Scientist: The target is EF-hand calcium binding domain 2 from Percomorphaceae, possibly one domain of the protein: MAENTSTAVSDVHKKIKAAFEAFDYQSNSTVDVREIGTIVYSLGCFPSRTELHDFLTEVGEDHTGCVHLDRFLPAMTEVLMENRFPPVSEVTLLQAFEVLDKEKKGYLESEELTKYLTQEASNKIKQKNNK

The starting design is a 90-residue minibinder: SAREELERLIEVQEARMDRAVDRLEELGGGPRRANAREQFEEFRRLLERHGIYERFEDRVDEYEGDPEVVEAVERFVERLFGRFLNRLLQ

How does it sit?

Colleague: All the structures and outcomes here come from computation, not measurement. On binder helix 1, Arg16 and Arg19 form salt bridges with target Glu35, and Arg23 hydrogen-bonds to a target loop. Helix 4 lies against target Phe23, Tyr41, Ser42 and Phe46, while helix 3 reaches target Phe97. Each variant is built on, and compared with, the best design so far, called the reference.

Scientist: Claim: L85G makes a better binder. Agree or disagree?

Colleague: Disagree; it is predicted to bind worse. Leu85, on helix 4, rests against target Phe23 and Ser42, and with glycine the binder cannot be placed reliably. Losing that hydrophobic cover, loosening the helix, or both could be responsible.

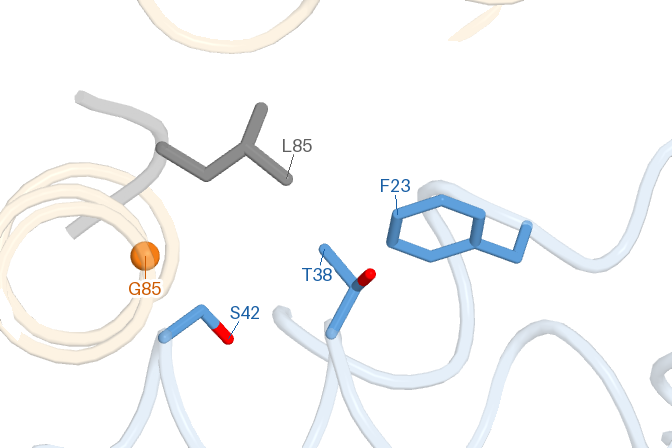
L85G is overlaid on the earlier pose, with the old side chain gray, the new residue orange, and target Phe23, Thr38 and Ser42 blue. Dashes in these pictures mark polar contacts in a single prediction; some don't hold up in repeat predictions, and the text doesn't count them.

Scientist: Will L24E/R33I let the binder engage the target more strongly?

Colleague: No, less strongly, by prediction. Leu24 on helix 1 contacts target Ala22, and Arg33, in a binder loop, grazes target Ala18. The variant's placement is uncertain. A charge beside alanine's methyl group may be unfavorable, but neither substitution can be blamed alone.

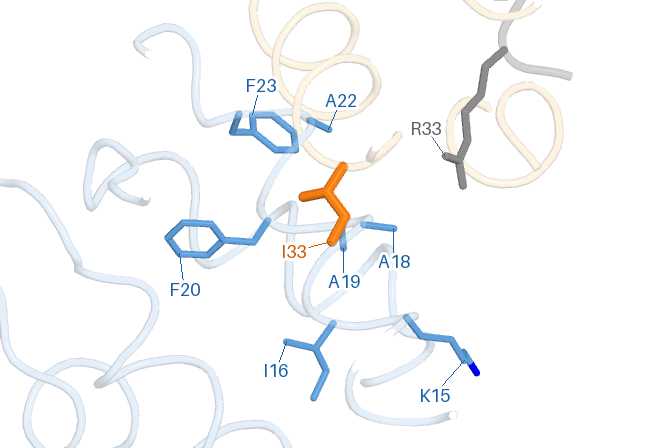
R33I is overlaid on the earlier pose near target Lys15, Ala18 and Ala22.

Scientist: Could R79M weaken the interaction?

Colleague: Unlikely; it is expected to strengthen it, and this becomes the reference. On helix 4, Arg79 lies against target Tyr41 and Phe46, whereas methionine meets Phe46 and Leu93. An uncharged chain plausibly suits that hydrophobic patch better. The binder also shifts, and its Arg75 gains a hydrogen bond to the backbone of target Pro47.

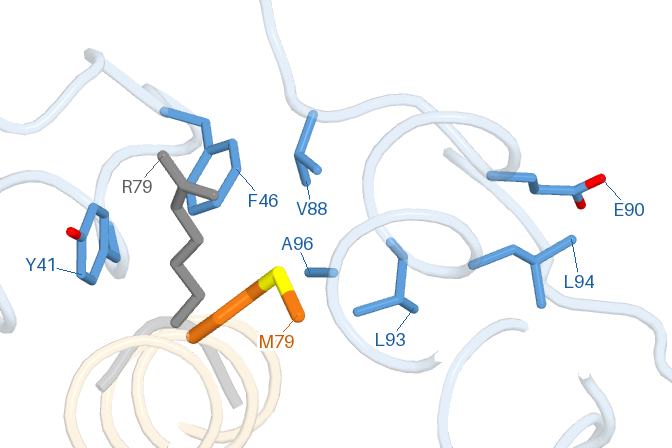
R79M is shown with target Tyr41, Phe46 and Leu93.

Scientist: How does G82F compare with the reference in affinity?

Colleague: Its predicted affinity falls short. Gly82, on helix 4, only brushes target Thr38, Tyr41 and Ser42. Phenylalanine presses against the first two, but the binder moves, losing Arg75's bond to target Pro47 and the packing of Arg16 and Glu78 against target Glu35 and Tyr41. The ring may act as a wedge.

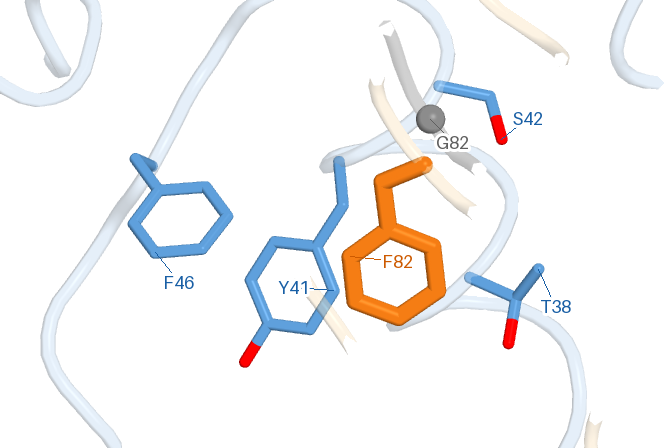
G82F is shown with target Thr38, Tyr41 and Ser42.

Scientist: Your verdict on R75E: a help, a hindrance, or neither?

Colleague: Neither, as modelled. This helix 4 position trades hydrogen bonds with target Tyr41 and Pro47 for a salt bridge with target Arg49. Binder His50 gains a bond to target Ser110, while Met79 leaves target Leu93. Gains and losses may cancel, and the reference stays.

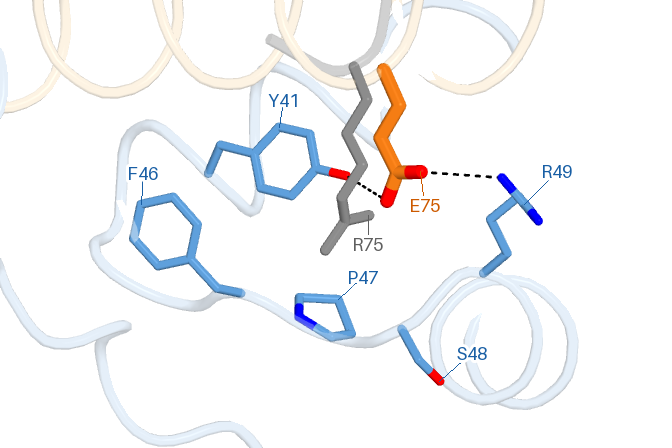
R75E is shown with target Tyr41, Pro47 and Arg49.

Scientist: Claim: G82N binds better than the reference. Agree or disagree?

Colleague: Disagree; predicted binding is far worse. Glycine sits close to the target helix bearing Thr38 and Ser42, and asparagine leaves no dependable binding arrangement. It may crowd the spot and bury an amide without hydrogen-bond partners.

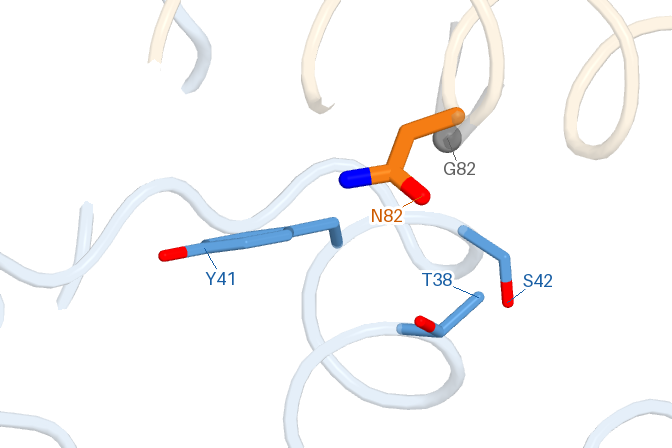
G82N is shown with target Thr38, Tyr41 and Ser42.

Scientist: Will R23L make the binder engage more strongly?

Colleague: No, far less strongly, in the prediction. Arg23 on helix 1 hydrogen-bonds to the backbone of target Glu21 and lies against Ala22. Leucine is shorter and its side chain cannot donate that bond, which may be why no clear pose emerges.

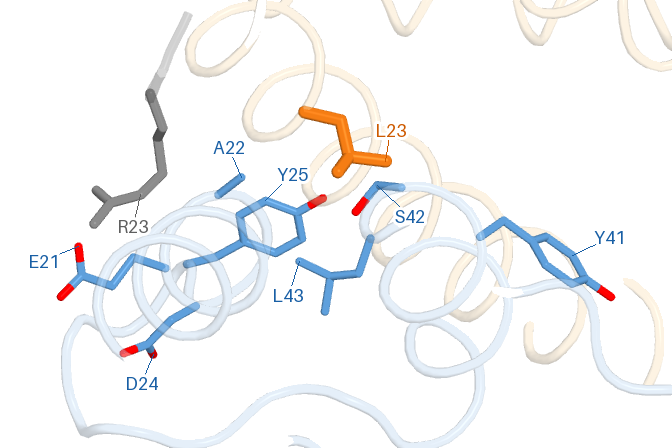
R23L is overlaid on the earlier pose near target Glu21, Ala22 and Asp24.

Scientist: Could G82I weaken the interaction?

Colleague: Yes, it is expected to. Isoleucine reaches target Tyr41, and binder Met17 picks up target Phe23, but the binder shifts and sheds the same contacts as with phenylalanine. Aromatic, polar and branched replacements all trail glycine, suggesting there is too little room.

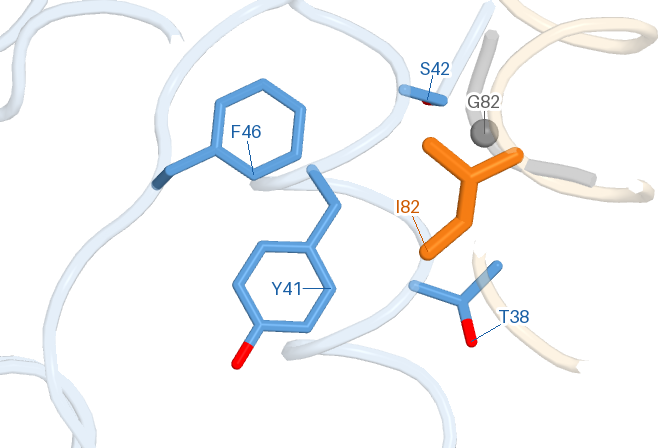
G82I is shown with target Thr38, Tyr41 and Ser42.

Scientist: How does R75N compare with the reference?

Colleague: It matches it closely in predicted affinity, so arginine stays. Asparagine keeps the hydrogen bond to target Tyr41 but not the one to Pro47, which therefore seems dispensable. In the shifted pose, binder Arg83 meets target Leu117 and Met79 loses target Leu93.

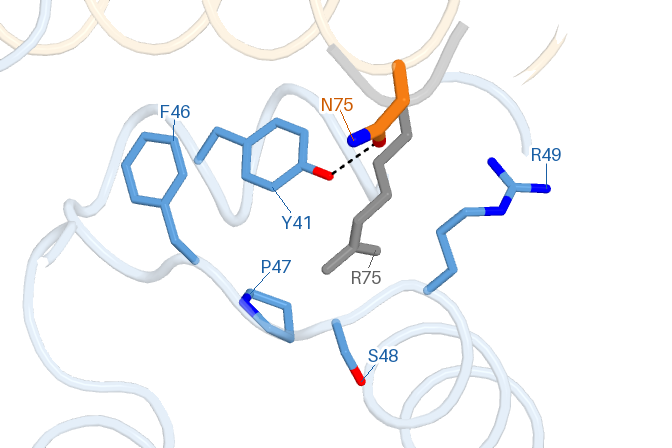
R75N is shown with target Tyr41, Pro47 and Arg49.

Scientist: Is R16Q/R19I a help, a hindrance, or neither?

Colleague: A large hindrance to predicted binding. On helix 1, Arg16 forms a salt bridge with target Glu35, and both arginines contact target Tyr25. The variant has no trustworthy pose. Losing positive charge beside Glu35 is a plausible cause, though the two substitutions cannot be separated.

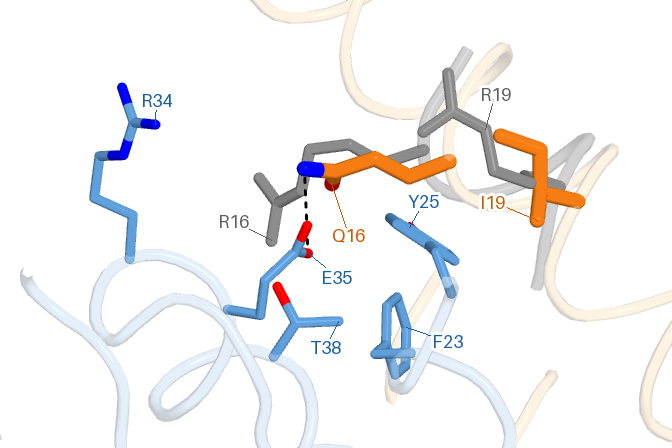
R16Q/R19I is shown with target Tyr25, Arg34 and Glu35.

Scientist: Claim: Q13K makes a better binder. Agree or disagree?

Colleague: Agree; it is predicted to bind better and becomes the reference. Neither glutamine nor lysine at this helix 1 position touches the target consistently, so the contacts don't explain the gain.

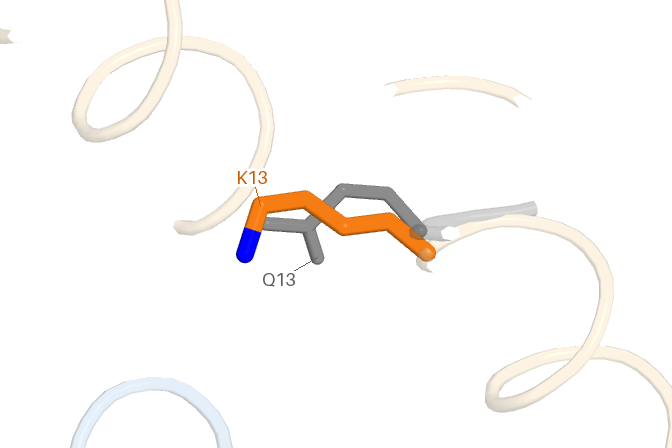
Q13K is shown with no target residue near enough to draw.

Scientist: Will E71I/R75L let the binder engage more strongly?

Colleague: No, less strongly, as computed. On helix 4, Ile71 still touches target Arg49 but loses glutamate's salt bridge, while Leu75 rests on target Tyr41 without arginine's bond to Pro47. Binder His50 meets target Glu109, and binder Glu62 nears the like-charged target Glu103. Since position 75 tolerates other changes, the salt bridge is a suspect, though its effect isn't isolated.

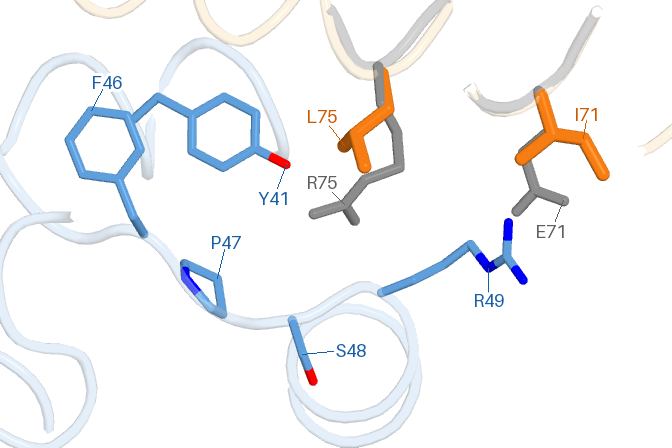
E71I/R75L is shown with target Tyr41, Pro47 and Arg49.

Scientist: Could R59I/F76Q weaken the interaction?

Colleague: Unlikely; predicted binding strengthens, and both substitutions carry forward. On helix 3, Arg59 has a salt bridge to target Asp101 and a hydrogen bond to the Leu100 backbone; isoleucine instead meets target Thr114. On helix 4, Phe76 lies against target Phe97 and Leu100, whereas glutamine only skims target Glu90 and Leu117. The binder shifts, perhaps into a better fit, but the contacts don't clearly explain the gain, and neither substitution earns sole credit.

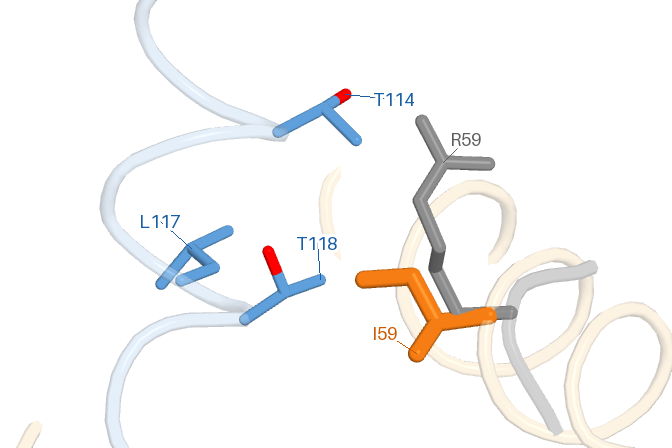
R59I is shown with the old binder overlaid on the new pose, near target Thr114, Leu117 and Thr118.

Scientist: How does R83M compare with that reference?

Colleague: Its computed affinity is about equal, so it isn't kept. Arg83 on helix 4 contacts target Phe46, and methionine adds Leu93 and Leu117. As the pose changes, binder Arg55 reaches target Tyr107, and Gln76 reaches target Phe97 and Leu100. Extra packing need not bring an advantage.

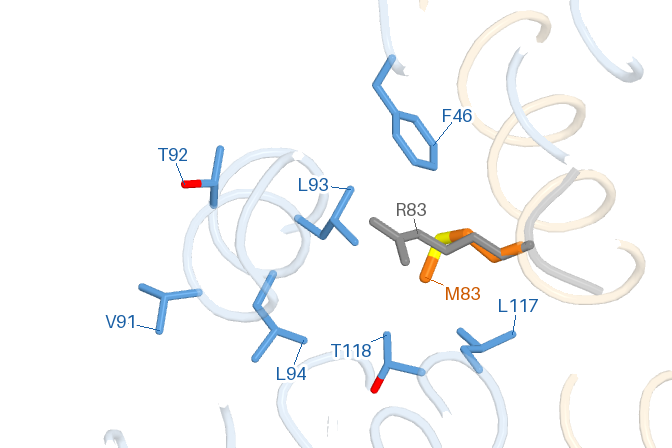
R83M is shown with target Phe46, Leu93 and Leu117.

Scientist: Your verdict on E78V: help, hindrance, or neither?

Colleague: A major hindrance, by prediction. Glu78 on helix 4 lies against target Tyr41; valine touches both Tyr41 and Thr38, and the binder moves. Those contacts don't account for such a loss. Valine's branching might strain the helix or the fit, or the charge may matter.

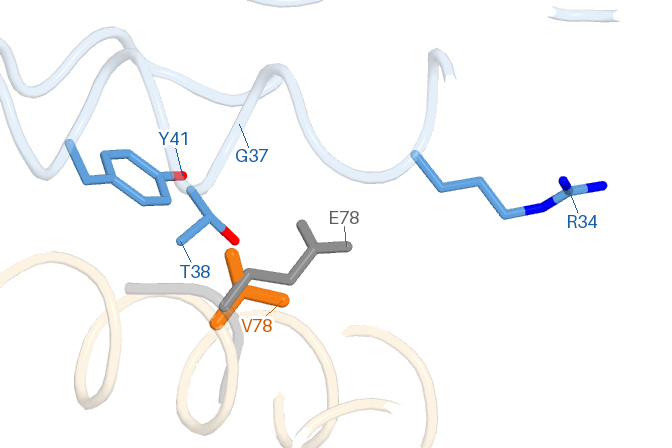
E78V is shown with target Arg34, Thr38 and Tyr41.

Scientist: Claim: R23Y binds better than the reference. Agree or disagree?

Colleague: Disagree; it is predicted to be about equal, and arginine stays. Arg23 hydrogen-bonds to target Ser27 and the backbones of Glu21 and Asp24. Tyrosine bonds to Glu21 and still covers Ala22, perhaps supplying the reach and donor that leucine lacks. The binder resettles, gaining packing through its Arg16, Leu24 and Arg83 and losing some through Leu27 and Met79.

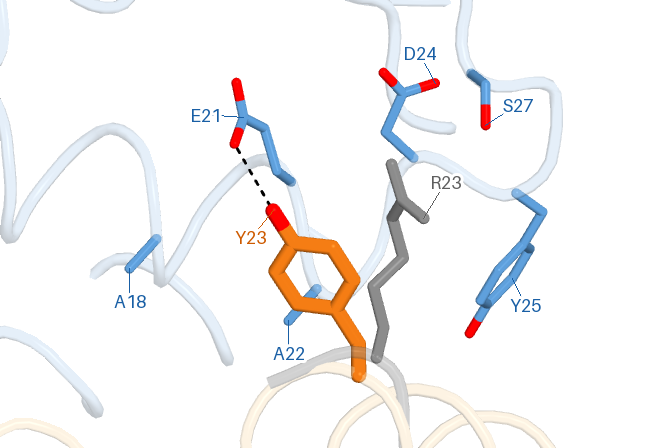
R23Y is shown with target Glu21, Ala22, Asp24 and Ser27.

Scientist: Which design is best overall?

Colleague: The one carrying Q13K/R59I/F76Q/R79M, with a confidently modelled interface and far better predicted binding than the start: SAREELERLIEVKEARMDRAVDRLEELGGGPRRANAREQFEEFRRLLERHGIYERFEDIVDEYEGDPEVVEAVERQVEMLFGRFLNRLLQ

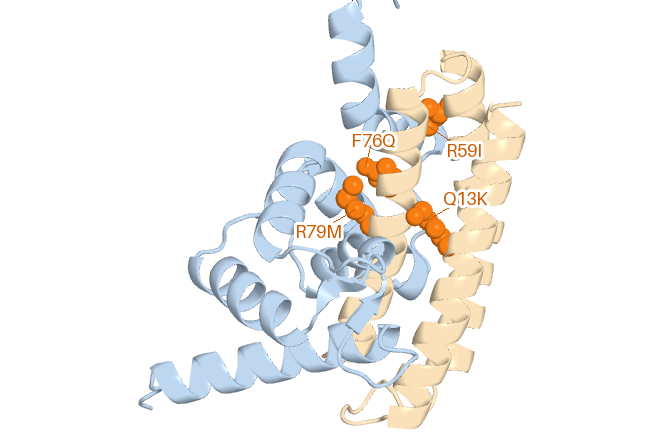
The final complex shows the target in pale blue, the binder in pale orange, and the Q13K/R59I/F76Q/R79M side chains as orange spheres.

Scientist: What does this target want from a binder?

Colleague: On helix 1, the predictions favor keeping Arg16 and Arg19 by target Glu35 and Tyr25, and a long hydrogen-bond donor, arginine or tyrosine, at 23. On helix 4, they favor methionine at 79 against target Phe46, leucine at 85 against target Phe23, glycine at 82, glutamate at 78, and probably glutamate at 71 opposite target Arg49. Lys13 and the Ile59/Gln76 pair are favored for less clear reasons, while binder positions 75 and 83 allow some variety.

They argue against adding a side chain at 82, removing one at 85, combining Glu24 with Ile33, or trading the binder's polar residues at 23 and 78 for purely hydrophobic ones.